Designing a minibinder against a type III toxin-antitoxin system ToxN/AbiQ family toxin

Target, a bacterial ToxN/AbiQ family toxin: MEKLNFYYVDFAYTNYLKNAEIEKRGVSRVPNMDYGVSRKRKFLCGVVLQVREMNYYVPVTSFKQQKPDNFLIQADNGQIVASLRFNYMFPVPKSALSLRSIDDEPDRAYRALLAQELRFCIKNQERIQYLAERTYKRVLLGKNPGLVANSCDFLLLEHKCQLWVTQNTDG

Starting binder: GLTEQDQLLLAVAADFLAYLRARGIDPEAISPSSGELYSQYQAFLKQQPPSPEERQAYVDLEKMDDDDLRDVLREVIRRE

Here is the predicted structure of the unmutated complex.
């Protein structure tokens, strides 16, 4: 798989996935990527996993606590500054993505932090991809009800991703 | 203007703020790197389960990191 990078996702697509999860489960674990009361635009790291030609992306968050199904991101000074939480990963088609260019970030300090985070992810890419696959298998196995309840419904979202592609793109 | 979902989010966050205050916990005094705010939210969930209308708002707050959750609590305080 290609080098990891950071991406924004189309809100129409994430809302489509959220609505599908709400209809089936009563709630959705698909992350909110739009503005709410927060002023920061949320973004994804990927590709962390490929299943049946679908690519998975995982939110980059400032959550810093170690959990069984996450990966902690260090800055250059060794401090934990972010994490990838694989229970919130979901498939995204190429047509719903745009690159989060680090060079386009106007705030100098934040731009430097993002560069450090991306370098750390690339350095650990094989570990990240292993952990994403492990979480995928653990959720599908279904023996941990808490993990299943707190994760995206991967099979549902894969089905919806495939439908989105046939309905919304020719490529 | 706030969406209905944003209004529900702020209402649940206000309940969480009341929960913290009842326990003498100042969310501004908690280090954002400690994970304590996340831990307190997990305890809050156990004590105050959501109504059906609130379920997504509860999940949305649970998904937040401590920085985002603090920002929401600050917005609740600002509106008081």
């Amino acid at each position: 798989m290609e080098k990891l990078n950071f991406y924004y996702v189309d809100f129409a697509y994430t809302n489509y996935l959220k609505n599908a999860e709400i209809e089936k489960r009563g709630v959705s674990r698909v992350p909110n990527m739009d503005y709410g009361v927060s002023r920061k635009r949320k973004f994804l790291c990927g590709v962390v996993l490929q299943v049946r030609e679908m690519n998975y992306y995982v939110p980059v968050t400032s959550f810093k606590q170690q959990k069984p199904d996450n990966f902690l991101i260090q800055a250059d000074n060794g401090q934990i500054v972010a994490s990838l939480r694989f229970n919130y990963m979901f498939p995204v088609p190429k047509s719903a993505l745009s690159l989060r260019s680090i060079d386009d970030e106007p705030d100098r300090a934040y731009r430097a932090l993002l560069a450090q985070e991306l370098r750390f992810c690339i350095k650990n890419q094989e570990r990240i991809q292993y952990l994403a696959e492990r979480t995928y298998k653990r959720v599908l196995l279904g023996k941990n009800p808490g993990l299943v309840a707190n994760s995206c419904d991967f099979l549902l979202l894969e089905h919806k991703c495939q439908l989105w592609v046939t309905q919304n793109t020719d490529g | 203007g706030l969406t209905e979902q944003d209004q529900l989010l702020l209402a649940v966050a206000a309940d969480f703020l009341a929960y913290l205050r009842a326990r003498g916990i100042d969310p501004e005094a908690i280090s954002p790197s400690s994970g304590e705010l996340y831990s307190q939210y997990q305890a809050f969930l156990k004590q105050q389960p959501p109504s059906p209308e609130e379920r997504q708002a509860y999940v949305d707050l649970e998904k937040m990191d401590d920085d985002d959750l603090r920002d929401v609590l600050r917005e609740v305080i600002r509106r008081e």

All structures and binding outcomes here are computed predictions, with no measurements behind them.

1. What does L9->M + Y38->W + D65->R do to the starting binder, our first reference? Binder L9 grazes target V37, Y38 rests on target F63, and D65 lies against target S62 and F63, hydrogen-bonding to the serine's backbone and side chain. Prediction: The mutant ranks far lower and has no reliable pose. Replacing a short hydrogen-bond acceptor with a long, positive arginine may disrupt the fit, though the bulkier tryptophan could contribute.

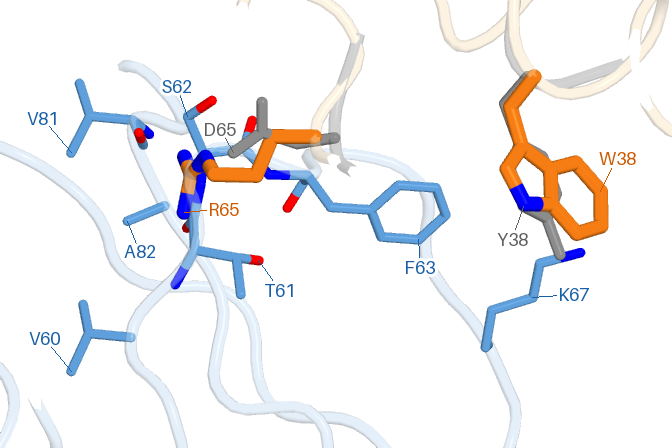
D65->R and Y38->W overlaid on the reference pose near target S62 and F63, with old side chains gray, new ones orange and target residues blue. The close-ups each come from a single predicted structure, whose polar contacts are dashed; the description keeps to bonds found in a majority of the models.

2. How does D60->N + K63->M fare? In binder helix 3, D60 hydrogen-bonds to target N32, while K63 lies against target R29 and Y88 and bonds to the V30 backbone. Prediction: Computed binding goes up, and this mutant becomes the reference. N60 only brushes target N32. M63 loses the backbone bond but keeps target R29 and Y88 and adds P31. An uncharged, flexible side chain plausibly suits these ring surfaces, although either replacement could account for the gain.

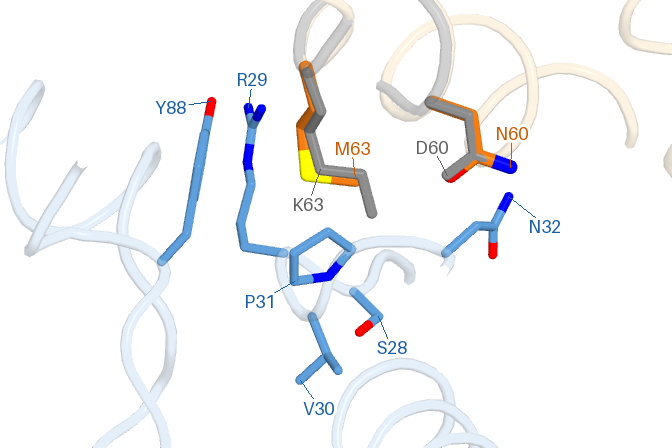
K63->M and D60->N beside target R29, P31, N32 and Y88.

3. What follows from L10->I + D65->L + V72->A? Binder L10 skims target V37, V72 presses against it, and D65 bonds to target S62. Prediction: This is expected to be a weaker binder. I10 settles against target V37 as A72 loosens, and L65 only grazes target F63. Binder R55 gains packing with target V27, and the D67 backbone bonds to target S62, but these apparently cannot offset the lost aspartate bonds and valine packing.

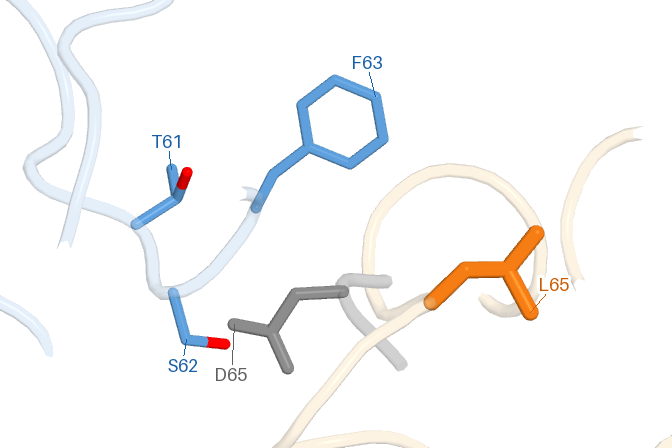
D65->L beside target T61, S62 and F63.

4. Where does L10->Y + D65->H + D67->T rank? Binder L10 lightly touches target V37, and both aspartates hydrogen-bond to target S62. Prediction: It ranks far below the reference. Y10 rests on target V37, H65 meets target T61 and bonds to S62, and T67 hardly reaches that serine. A thinner hydrogen-bond network and two fewer negative charges near a lysine-bearing target loop may explain the drop.

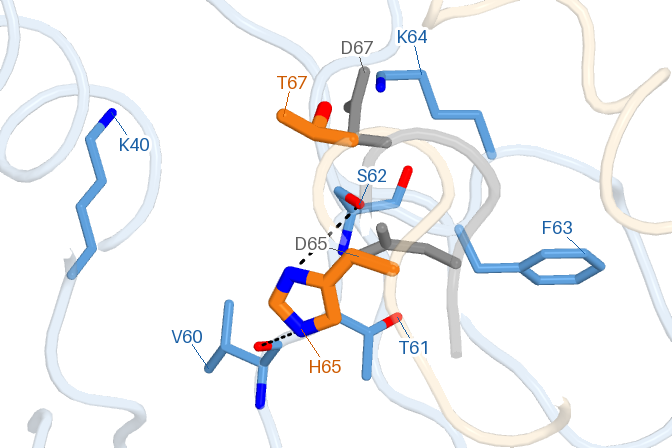
D65->H and D67->T near target T61, S62, F63 and K64.

5. What is the effect of L10->Q + Q56->E? Binder L10 brushes target V37, while Q56 sits against target S28 and bonds to its backbone. Prediction: The pair is computed to be strongly unfavorable, and no dependable pose emerges. Glutamate cannot donate a hydrogen bond as glutamine can, which may matter at target S28. A polar residue at position 10 may also suit its surroundings poorly.

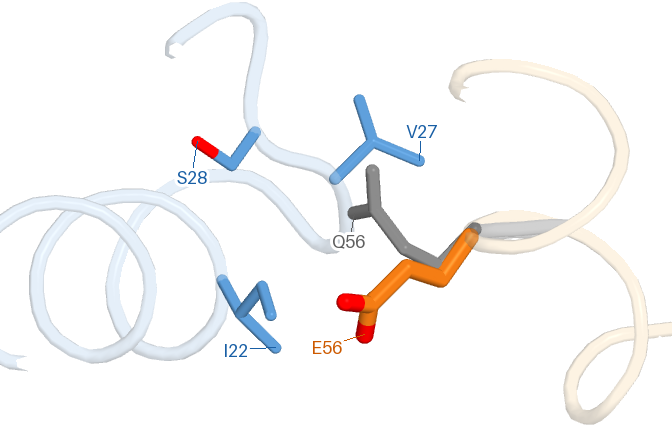
Q56->E overlaid on the reference pose near target I22, V27 and S28.

6. How does the binder respond to L9->Y + D68->E? Its L9 grazes target V37, and D68, in helix 4, forms salt bridges with target K40 and K42. Prediction: Computed binding goes down sharply, and the binder cannot be placed with confidence. Glutamate preserves the charge, so its extra length, the larger tyrosine, or both may be responsible.

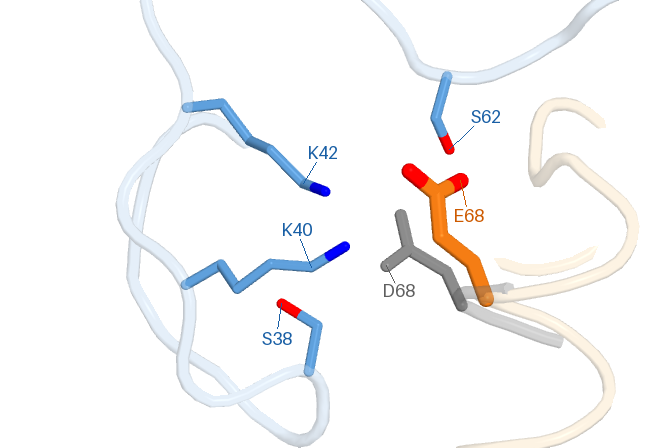
D68->E overlaid on the reference pose near target K40 and K42.

7. What happens with S34->D + E62->A + D68->S? Binder S34 skims target Q65, E62 pairs with target R29, and D68 pairs with target K40 and K42. Prediction: The mutant ranks lower. D34 and A62 make no lasting target contact, S68 hydrogen-bonds to target K42, and binder M63 loses its packing with target P31. Giving up salt bridges at two positive patches is the likely cost.

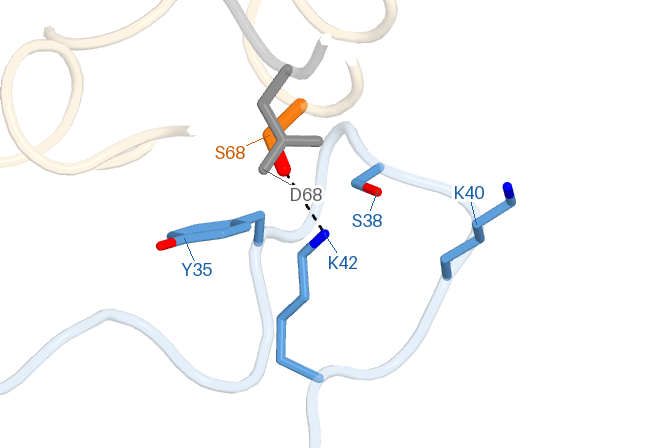
D68->S beside target S38, K40 and K42.

8. How does S33->A + E62->P + D65->N compare with the reference? The backbone of binder S33 bonds to target Q65, E62 pairs with target R29, and D65 bonds to target S62. Prediction: A much weaker binder is expected, with no trustworthy pose. Proline removes a charge and may distort helix 3, while asparagine keeps aspartate's shape without its charge. Their effects cannot be separated here.

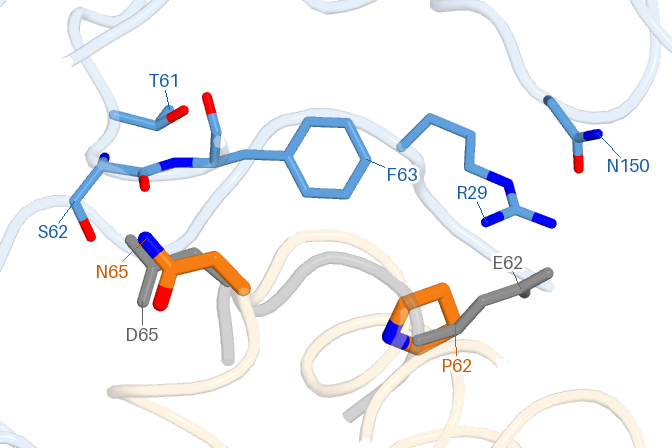
D65->N and E62->P overlaid on the reference pose near target R29, S62 and F63.

9. What comes of D6->E + L9->F + D65->Q? Binder D6 and L9 lightly touch target V37, and D65 holds target S62 through hydrogen bonds. Prediction: The combination is computed to be highly unfavorable. E6 and F9 make only glancing contacts around target Y35. Q65 still lies against target S62 and F63 but forms no hydrogen bonds, and binder D67 loses its bond too. This suggests that packing alone serves this loop poorly.

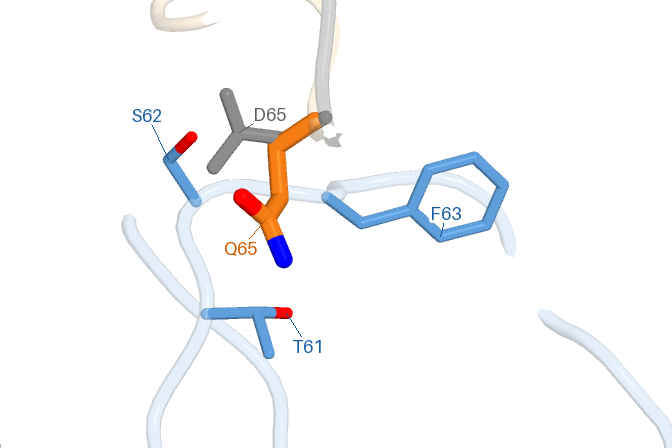
D65->Q beside target T61, S62 and F63.

10. What does L10->G + G35->A + V59->D change? Binder L10 brushes target V37, G35 brushes target Q65, and V59 nestles against target V27 and R29. Prediction: Computed binding goes far down, leaving the pose uncertain. Aspartate puts a charge where valine offered nonpolar packing, and glycine may loosen helix 1. Either could hurt.

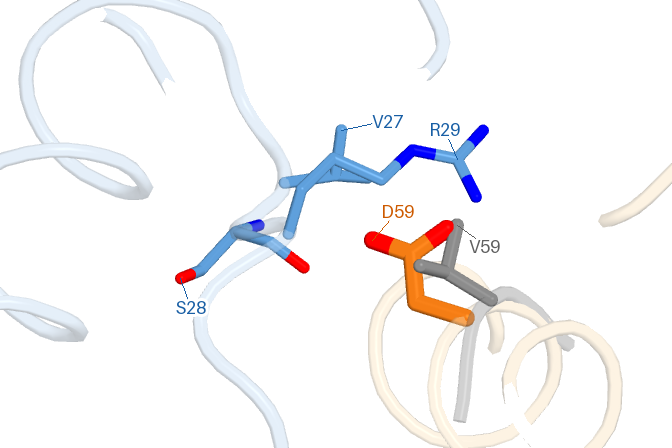
V59->D overlaid on the reference pose near target V27, S28 and R29.

11. How does G35->H + Q56->H perform? Binder G35 sits in a loop, just touching target Q65, and Q56 bonds to the backbone of target S28. Prediction: It ranks much lower, and no convincing pose is found. Histidine's rigid ring may not reproduce glutamine's reach, or the binder loop may need glycine's flexibility.

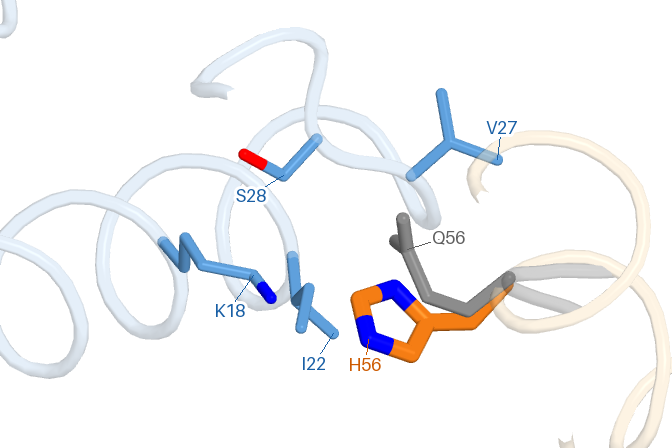
Q56->H near target I22, V27 and S28.

12. What results from L9->Y + S33->A + D68->S? Binder L9 skims target V37, the S33 backbone bonds to target Q65, and D68 bridges target K40 and K42. Prediction: The predicted binding is weaker. Y9 lies against target Y35 and V37, A33 grazes target K64, and binder R55 gains packing with target V27. As in mutant 7, S68 offers a hydrogen bond to target K42 in place of the salt bridges, probably a poor exchange.

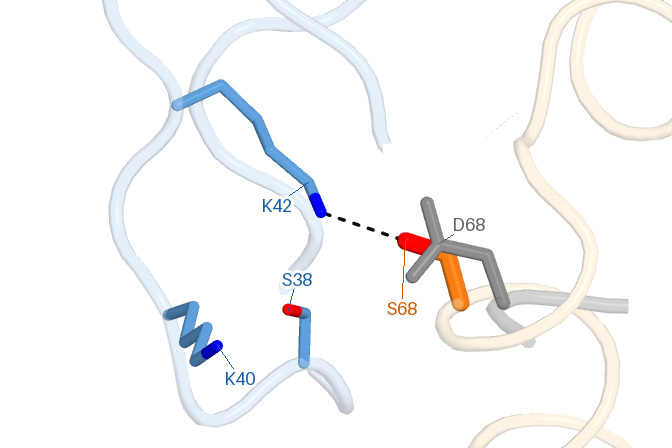
D68->S near target S38, K40 and K42.

13. Where does Y38->I + D68->P stand? Binder Y38, in helix 2, leans on target F63, and D68 pairs with target K40 and K42. Prediction: This mutant is expected to be a far weaker binder. The pose shifts, with I38 just reaching target S62 and P68 just reaching target S38. Binder D65 leaves target F63 and pairs with K42, while binder D67 loses its bond to target S62. New contacts from binder S33 and D71 do not compensate. Losing both the ring and the charge may unseat the binder.

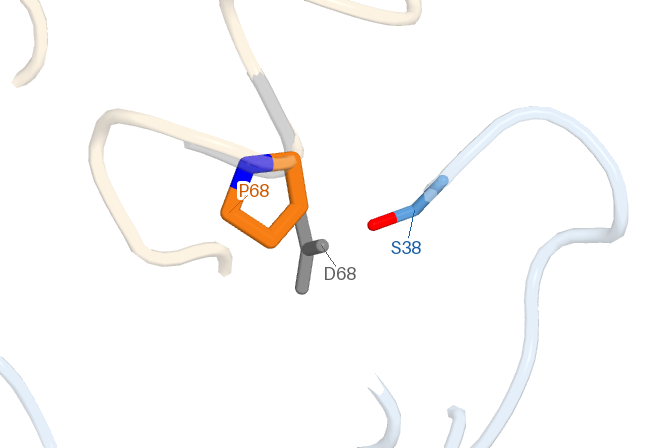
D68->P near target S38, with the reference binder overlaid on the mutant's pose.

14. What is the outcome of R55->K + D67->Q + V72->K? Binder R55 grazes target V27, D67 bonds to target S62, and V72 rests on target V37. Prediction: Computed binding goes down. K55 fits against target V27, but Q67 only skims target S62 and K72 has no stable contact. The loss of a nonpolar contact may matter, as may a more positive helix 4 facing target lysines.

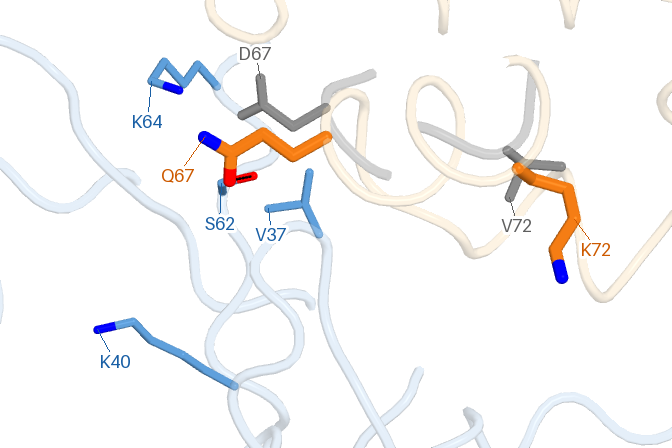
D67->Q and V72->K near target V37, K40, S62 and K64.

15. How does Q5->E + I30->V + D67->E turn out? Binder Q5 and I30 have no lasting target contact, while D67 bonds to target S62. Prediction: The mutant ranks higher and becomes the reference. E5 lightly touches target K18 and N32, E67 brushes target K40 and S62, and V30 stays off the interface. Binder S33 now rests against target K64. Acids near lysines may add attraction, but such faint contacts do not clearly explain the gain.

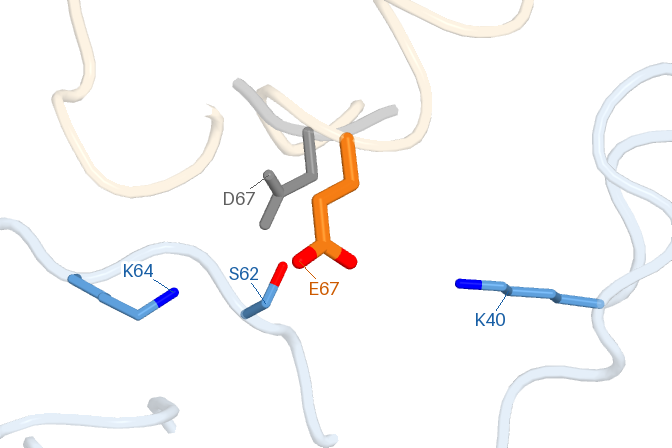
D67->E beside target K40, S62 and K64.

16. What does D15->G + S39->N + P49->R do? Binder S39, in helix 2, hardly reaches target Q65, and D15 and P49 make no persistent target contact. Prediction: The set is computed to be favorable and is carried forward as the reference. N39 hydrogen-bonds to target Q65, while G15 and R49 remain without partners. The longer amide may span a gap that serine could not, though indirect effects of the other replacements are possible.

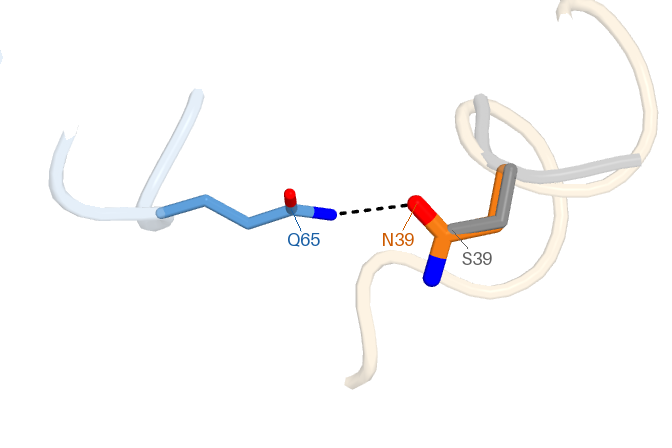
S39->N beside target Q65.

17. What follows from E5->S + D6->Y + D68->F? Binder E5 skims target K18 and N32, D6 skims target G36, and D68 now pairs only with target K42. Prediction: The predicted binding is much weaker. None of the new residues keeps a steady hold on the target. Removing three acids, one of them in a salt bridge, probably reduces attraction to this lysine-rich surface.

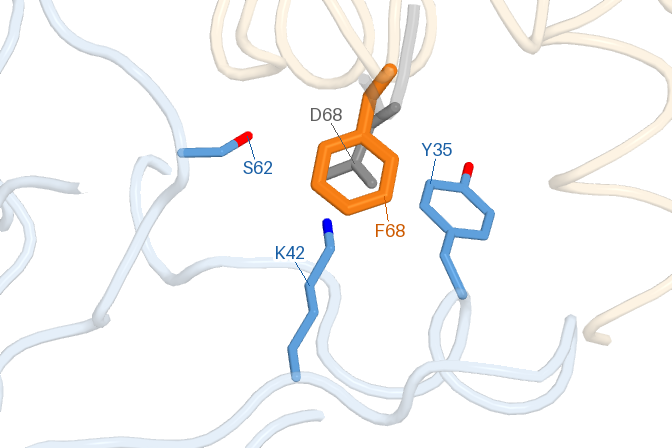
D68->F near target Y35, K42 and S62.

18. How does N60->S + E62->Q + E67->D fare? Binder N60 grazes target N32, E62 forms a salt bridge with target R29, and E67 lies against target S62. Prediction: It ranks lower than the reference. S60 brushes target K18 and Y35, and D67 stays against target S62, adding a bond from its own backbone. Neutral Q62 scarcely touches target R29, making the lost salt bridge a plausible cause.

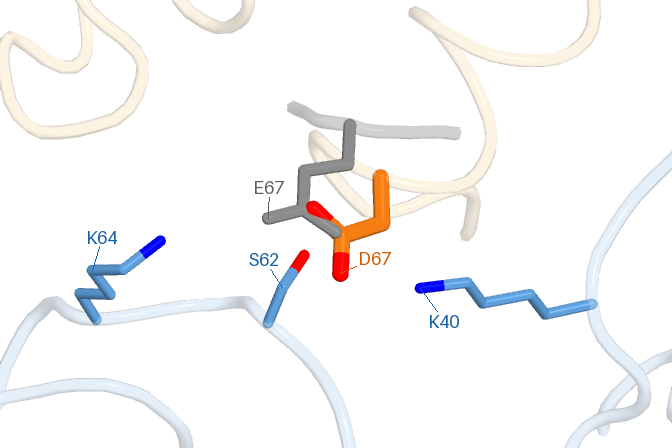
E67->D beside target K40, S62 and K64.

The best design overall is mutant 16, which ranks far higher than the start and has a confidently predicted interface. It carries Q5->E + D15->G + I30->V + S39->N + P49->R + D60->N + K63->M + D67->E.

Final binder: GLTEEDQLLLAVAAGFLAYLRARGIDPEAVSPSSGELYNQYQAFLKQQRPSPEERQAYVNLEMMDDEDLRDVLREVIRRE

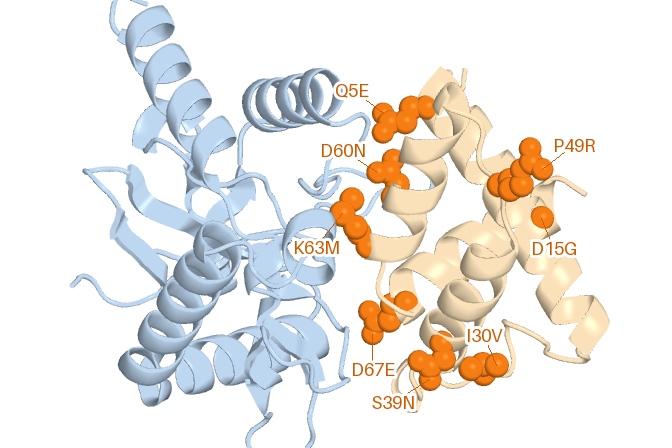
The final complex, with the target pale blue, the binder pale orange and side chains that differ from the start as orange spheres.

The predictions favor a binder that meets this target's basic loops with well-placed acids: D65 hydrogen-bonding to target S62, D68 pairing with target K42, and E62 pairing with target R29. Every mutant that replaces one of these ranks lower, although none changes a single position alone. Position 67 accommodates either acid, with glutamate in the best design.

Around these, the predictions favor nonpolar packing: binder V59 against target V27 and R29, M63 against target R29, P31 and Y88, aromatic Y38 against target F63, and aliphatic side chains at 10 and 72 near target V37. Amides suit binder positions 56 and 39, which bond to the target's S28 backbone and Q65, respectively. The changes to avoid, judging from these combined replacements, are neutralizing, reversing or lengthening the three key acids, putting charges at 56, 59 or 72, and placing proline in the contacting helices.